# Mutating an antibody Fv against a Pseudomonas DUF3077 protein

A lysine on a target helix stood out at this site, with the antibody's CDR-H3 loop gathered around it. The target was a DUF3077 domain-containing protein from Pseudomonas. All structures here were computed models, and the binding outcomes were predicted from them rather than measured.

Target sequence: MPQQKTYSPAFDTWVSDFLGVHFRDEGCYDKAVLAAEMLQHSRAVSSSELIEMVRRANAMLALLPGYDHEG

Starting Fv: VH: EVQLVQSGAEVKKPGASVKVSCKASGYGDFVPFIHWVRQAPGQGLEWIGGIAPSAGKAKYRQKFQGRVTMTADTSTSTVYMELSSLRSEDTAVYYCARRTLMDIPNVNSLVLNVWGQGTLVTVSS VL: DVQVTQSPSSLSASVGDRVTITCRSSQSLVNSNGKNSLSWYLHKPGKAPQLLIYEASNRASGVPDRFSGSGSGTDFTLTISSLQPEDFATYYCMQTFYRPPTFGQGTKVEIK

This is the structural model for those sequences.
Amino acid sequence: MPQQKTYSPAFDTWVSDFLGVHFRDEGCYDKAVLAAEMLQHSRAVSSSELIEMVRRANAMLALLPGYDHEG
Amino acid sequence: EVQLVQSGAEVKKPGASVKVSCKASGYGDFVPFIHWVRQAPGQGLEWIGGIAPSAGKAKYRQKFQGRVTMTADTSTSTVYMELSSLRSEDTAVYYCARRTLMDIPNVNSLVLNVWGQGTLVTVSS
Amino acid sequence: DVQVTQSPSSLSASVGDRVTITCRSSQSLVNSNGKNSLSWYLHKPGKAPQLLIYEASNRASGVPDRFSGSGSGTDFTLTISSLQPEDFATYYCMQTFYRPPTFGQGTKVEIK
């Protein structure tokens, strides 16, 4: 059950560095997503890990005040 | 490598709508937050709002709430800004802009270091 | 909205002059990390704006070292130590600590 949660060390470091209590605005979101893409480009994370990183950053953004739903 | 390419100039009458596109290209398939900024003739830069394309979430400056809609097509890496009920004071060059880490790797605050070429929207009767 | 006010609105200068532009915020722009959420942009007609300075004092990559930024809290300065022909443009500060992001009114630097 929990085994599908094993992520690369770079993924775990990224979560710690970018999705903590300092996630306050669009700048934090941009930094998180761009760092994730750089990690995938350097092959430190997989493409499937990048998709999950962006999903987590999106969830953090959605918690910030003032966002409207838009597709 | 990272580029934003906007649609061409538009001429509109008062009361109409305009939809400006901004295609992101370059490194990666994910476009983070895309901001929209305008400059009316003889005026300064004004932030309109922005959208996170992969989240489908947008935020608008209060002044534009109700008249602006930002959408994204992630399959083409394109965002759109639609401004309705146009007035002559909406005549401006409209820019999309974003951040990349290439120039500013350790900054948490919002900065805009990649800009589209601009789209002139002229509203005249 | 948090207002940022630039001065002067315009100035005339010659190549080689030292140019100073100020930006004043109605509220402190220092964030919880001790950084100032203020950036400076250069804008020429027909071209997109260009980032010069971020976090009050850091030059963006590729920006010549004649451009420098200083200040903290509410008062900020952009300095061009020796004006070059390509520096005639309009300059904007932008604060991004408070929502919405806001630009100063701009400072047009013209050839004398």

HC and LC mark the binder's heavy and light chains, each numbered sequentially. The lysine, target K31, initially met HC R99, L101 and N108. Elsewhere, HC F33 lay against target E26, L61 and Y67, while CDR-H2 reached target Y29 and N58.

## Step 1: HC K57R

HC K57, in CDR-H2, only grazed target A62, Y67 and D68. Arginine was predicted to impair binding. The variant had no reliable pose, so its contacts offered no explanation.

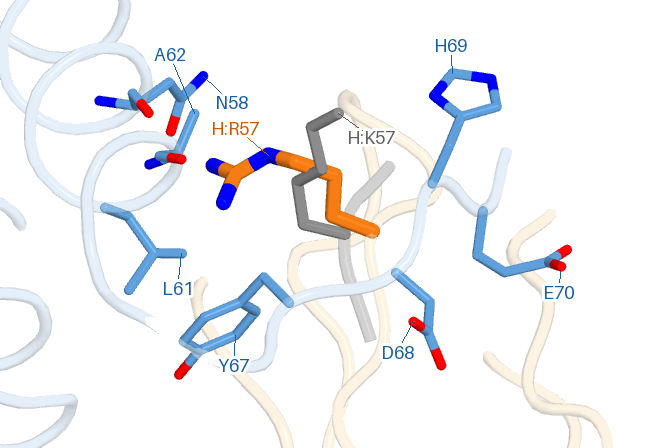
HC K57R overlaid on the earlier pose, with the old side chain gray, the new one orange, and target residues including A62, Y67 and D68 blue. In every panel, a dashed line is a polar contact in that particular model; a bond that most other predictions lack is treated as absent in the text.

## Step 2: HC S54G

HC S54, also in CDR-H2, hydrogen-bonded to target Y29 and N58, and its backbone bonded to N58 too. Glycine was expected to reduce affinity sharply. No dependable pose emerged, but removing the hydroxyl probably cost hydrogen bonding and loosened the loop.

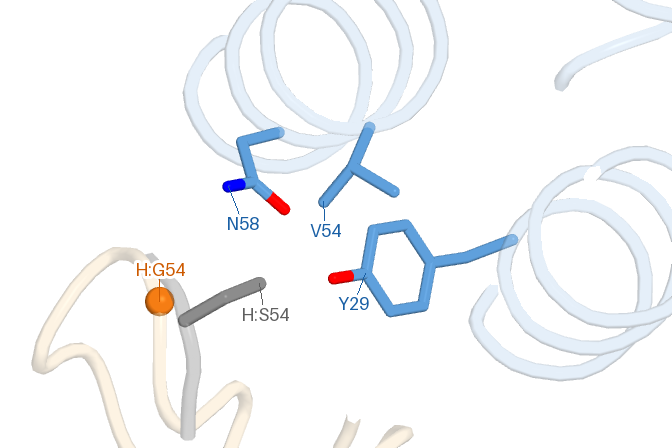
HC S54G overlaid on the earlier pose, beside target Y29, V54 and N58.

## Step 3: HC A55Y

Next door, HC A55 rested against target N58. The tyrosine variant was a far poorer predicted binder. It could not be placed with confidence, perhaps because the ring needed more room than this position offered.

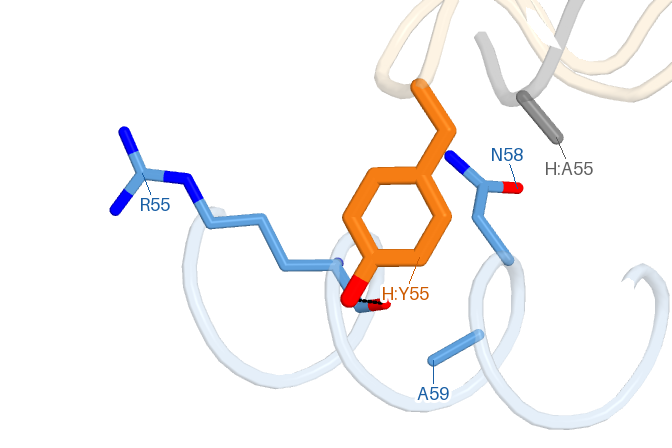
HC A55Y with target R55, N58 and A59.

## Step 4: HC L101F

In CDR-H3, HC L101 contacted target K31 and L34. Phenylalanine was predicted to impair binding. The pose was uncertain, though a rigid ring may have fitted the helix less well than branched leucine.

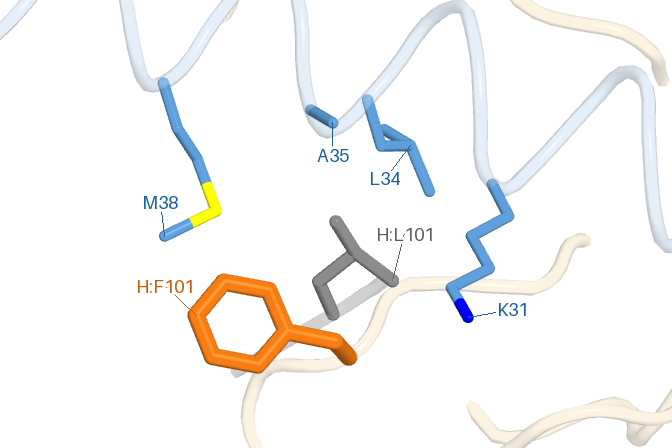
HC L101F superimposed on the earlier pose, near target K31, L34, A35 and M38.

## Step 5: HC R99K

HC R99, in the same loop, lay against target K31. Lysine was expected to reduce affinity greatly. There was no trustworthy pose to inspect, but with the charge conserved, arginine's shape or hydrogen bonding may have been what mattered.

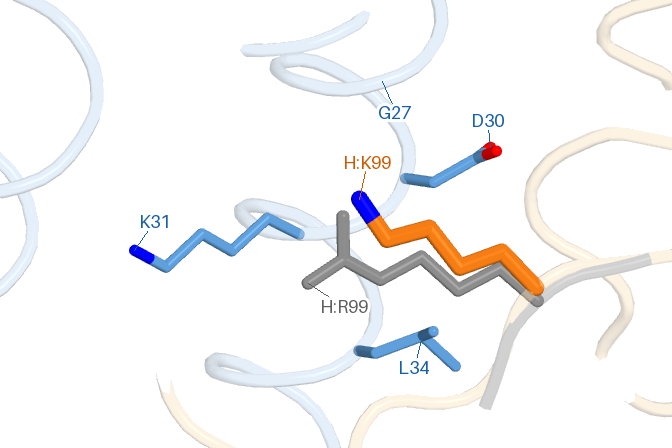
HC R99K placed on the earlier pose, with target G27, D30, K31 and L34.

## Step 6: HC R98Y

At the base of CDR-H3, HC R98 made only glancing contact with target L34. Tyrosine gave a much poorer predicted binder. Its pose was unresolved, and so slight a contact did not explain the loss. The arginine may have supported the loop itself.

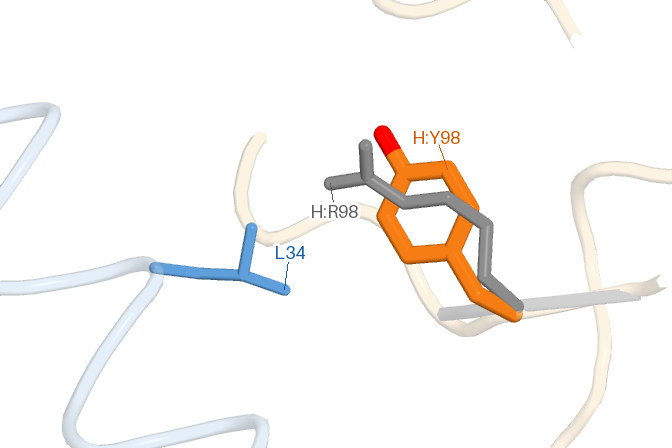
HC R98Y overlaid on the earlier pose, next to target L34.

## Step 7: HC K57L

The current lead was still the starting Fv, with HC K57 skimming target A62, Y67 and D68. Leucine was predicted to improve binding greatly, and the mutation was carried forward.

The new side chain settled against target L61 and A62, a nonpolar patch that probably suited it better than a charged residue. The gain came despite lost hydrogen bonds: HC S54 to target Y29, the HC S54 backbone to target N58, and LC S32 to target R24.

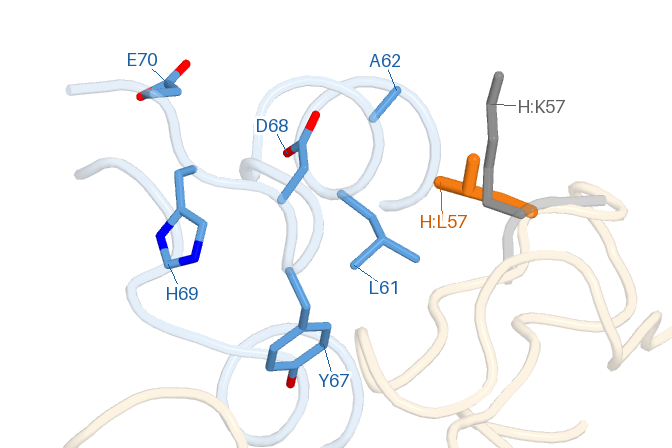
HC K57L among target L61, A62, Y67 and H69.

## Step 8: HC F30V

In the current lead, HC F30 of CDR-H1 leaned on target L50 and V54, with its backbone hydrogen-bonded to target E37. Valine was expected to enhance affinity, making HC F30V + K57L the current lead.

Valine kept the backbone bond and the target L50 contact, gave up V54, and packed against V33 and E37. The smaller hydrophobic group may have let the loop sit more snugly on that helix.

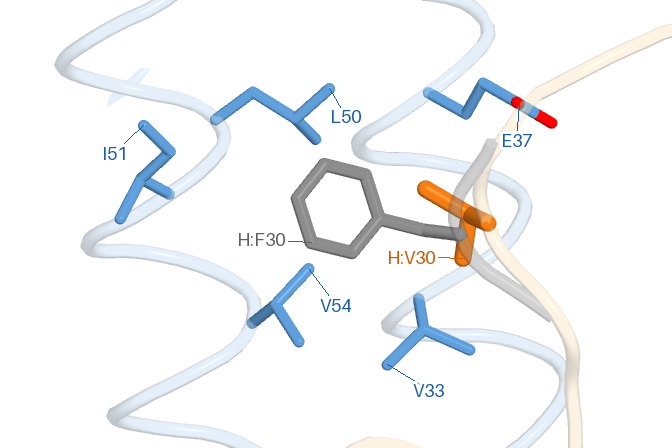
HC F30V with target V33, E37, L50 and V54.

## Step 9: HC L101F

HC L101 now lay across target L34, A35 and M38. In this background, phenylalanine made a far poorer predicted binder. The ring retained target L34 and M38 but lost A35. Together with step 4, this suggested that shape mattered here as well as hydrophobicity.

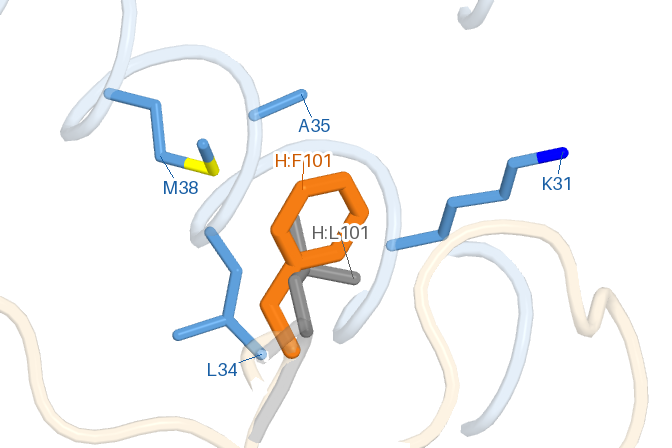
HC L101F beside target K31, L34, A35 and M38.

## Step 10: HC L57F

HC L57 nestled against target L61, A62 and H69. Phenylalanine was predicted to impair binding severely. The ring met target A62 and Y67 in a shifted pose, in which HC Y27 lost its hydrogen bond to target H41 and HC L101 left target A35 and M38. The extra bulk apparently could not fit without disturbing distant contacts.

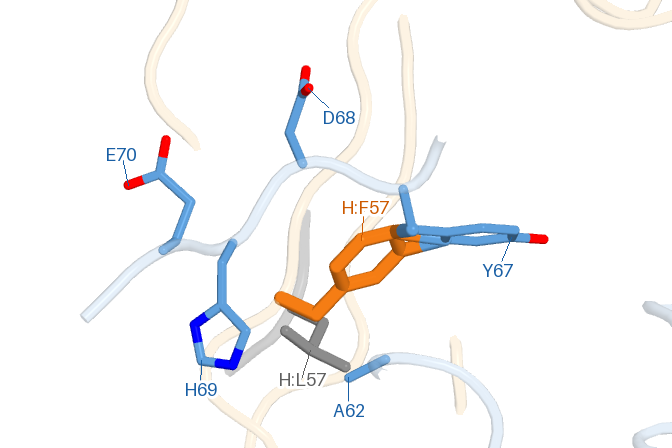
HC L57F near target A62, Y67 and H69, with the old binder overlaid on the new pose.

## Step 11: HC N106D

HC N106, in CDR-H3, just brushed target K31. Aspartate left predicted affinity essentially unchanged and was not kept. It did form a salt bridge with that lysine, but the cost of stripping water from the charges may have cancelled the benefit.

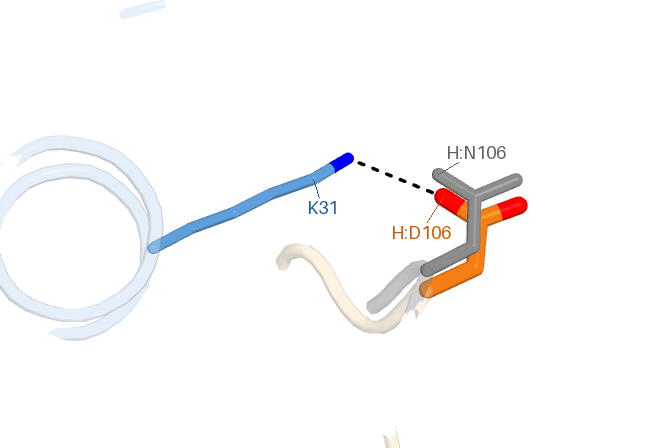
HC N106D and target K31.

## Step 12: HC L57E

This mutation put glutamate where HC L57 touched target L61, A62 and H69. It was expected to reduce affinity steeply. No reliable pose was found; a carboxylate was presumably costly to bury against leucine and alanine.

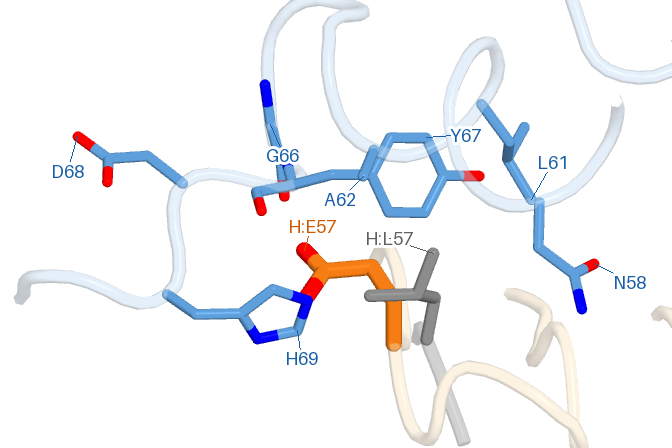
HC L57E superimposed on the earlier pose, near target L61, A62 and H69.

## Step 13: HC A55H

HC A55 still sat against target N58. Histidine yielded a poorer predicted binder. It kept that contact, and HC K59 gained a hydrogen bond to the backbone of target L64, so the contacts did not account for the decline. As with tyrosine earlier, size may have been the problem.

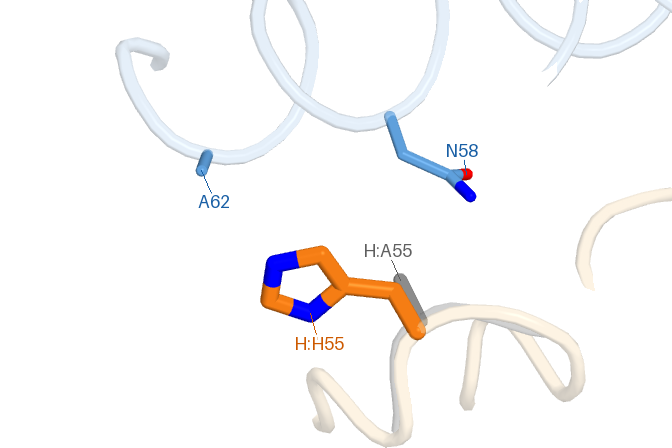
HC A55H with target N58 and A62.

## Step 14: HC L57R

Arginine replaced HC L57 at its contact with target L61, A62 and H69. The mutation was predicted to impair binding markedly. The pose was uncertain, but positive charge seemed to be unwelcome on this patch too.

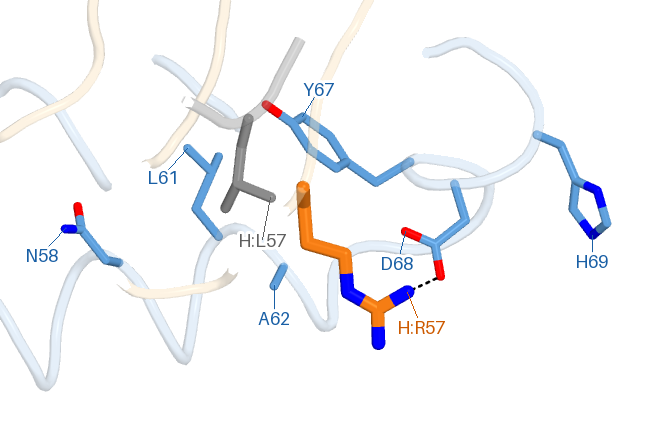
HC L57R among target L61, A62, Y67 and H69.

## Step 15: HC L57K

With HC V30 in place, the original lysine was restored where HC L57 met target L61, A62 and H69. The result was a much poorer predicted binder. It lacked a dependable pose, supporting the inference that leucine's nonpolar packing drove the gain in step 7.

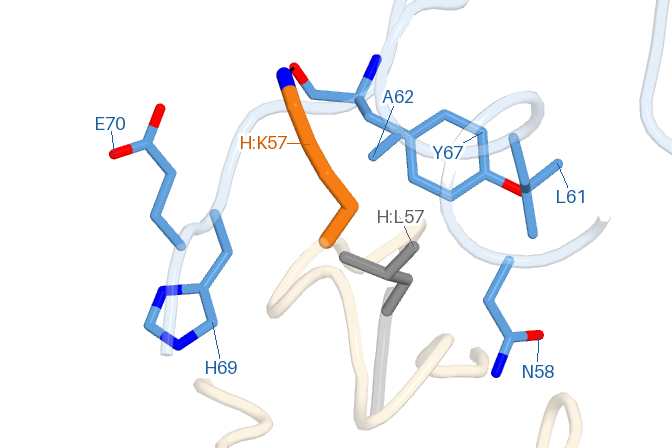
HC L57K beside target L61, A62, Y67 and H69.

## Step 16: LC N31K

LC N31, in CDR-L1, had no persistent contact with the target. Lysine was expected to reduce affinity substantially.

It formed a salt bridge with target D25, and HC F33 picked up target Y29. However, HC Y27 lost its hydrogen bond to target H41, HC L101 left target A35, and the bond between the backbones of HC N108 and target C28 disappeared. Those losses probably outweighed the new ion pair.

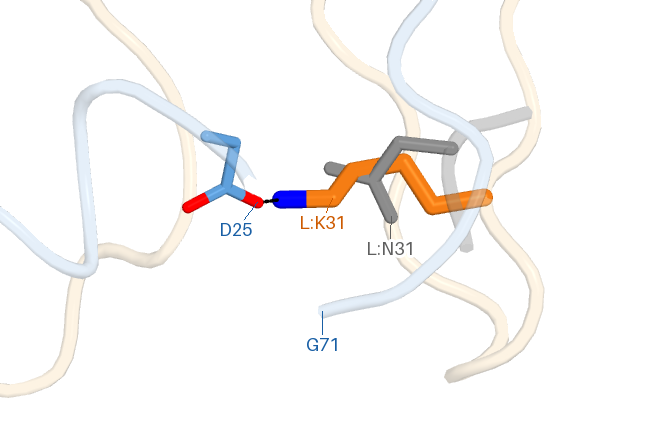
LC N31K with target D25 and G71, the old binder overlaid on the new pose.

## Step 17: LC N31D

Aspartate was also tried in place of LC N31, which had no regular partner on the target. It was predicted to impair binding greatly.

The aspartate found no lasting partner either, and the pose moved. HC F33 again gained target Y29, while the bonds from HC Y27 to target H41 and HC N108 to target C28 were lost. Similar damage from opposite charges suggested that neutral asparagine helped indirectly, perhaps by shaping its loop.

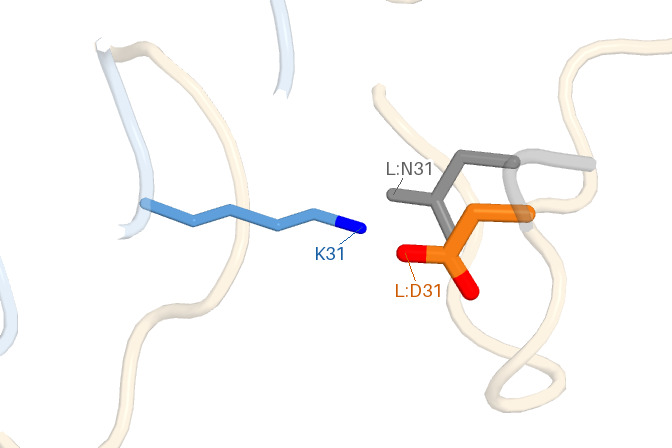
LC N31D with target K31, the old binder overlaid on the new pose.

## HC F30V + K57L

The best design overall carried HC F30V + K57L. It was a far better predicted binder than the starting Fv, with a confidently modelled interface.

Final Fv: VH: EVQLVQSGAEVKKPGASVKVSCKASGYGDVVPFIHWVRQAPGQGLEWIGGIAPSAGLAKYRQKFQGRVTMTADTSTSTVYMELSSLRSEDTAVYYCARRTLMDIPNVNSLVLNVWGQGTLVTVSS VL: DVQVTQSPSSLSASVGDRVTITCRSSQSLVNSNGKNSLSWYLHKPGKAPQLLIYEASNRASGVPDRFSGSGSGTDFTLTISSLQPEDFATYYCMQTFYRPPTFGQGTKVEIK

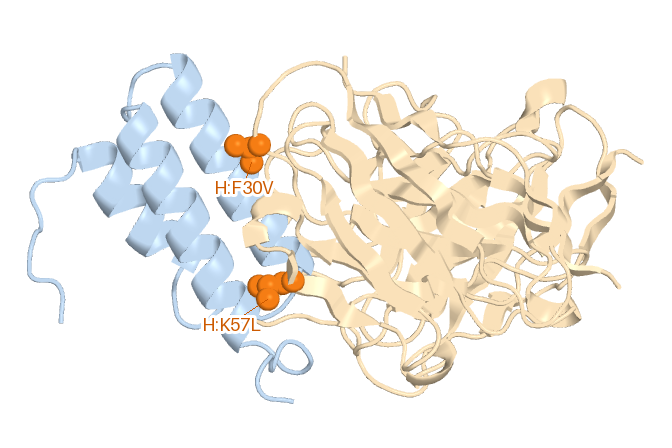
The final complex, with the target pale blue, the binder pale orange, and the side chains changed by HC F30V + K57L as orange spheres.

## What this target wanted from a binder

The predictions favored aliphatic side chains of the right size: leucine at HC 57 against target L61, A62 and H69, valine at HC 30 against target V33, E37 and L50, and leucine at HC 101 across target L34, A35 and M38. Beside target N58 they favored small residues, a hydrogen-bonding serine at HC 54 and alanine at HC 55.

The final model also featured residues that were never mutated. HC F33 lay against target E26, L61 and Y67, HC Y27 hydrogen-bonded to target H41, HC N108 bonded to target C28 and K31, and LC R99 formed a salt bridge with target E26.

The predictions disfavored charge at HC 57 or LC 31, aromatic rings at HC 55, 57 or 101, and the replacements tried for HC R98 and R99. Neither added salt bridge improved predicted affinity; the gains came with nonpolar side chains that appeared to fit the target's surface.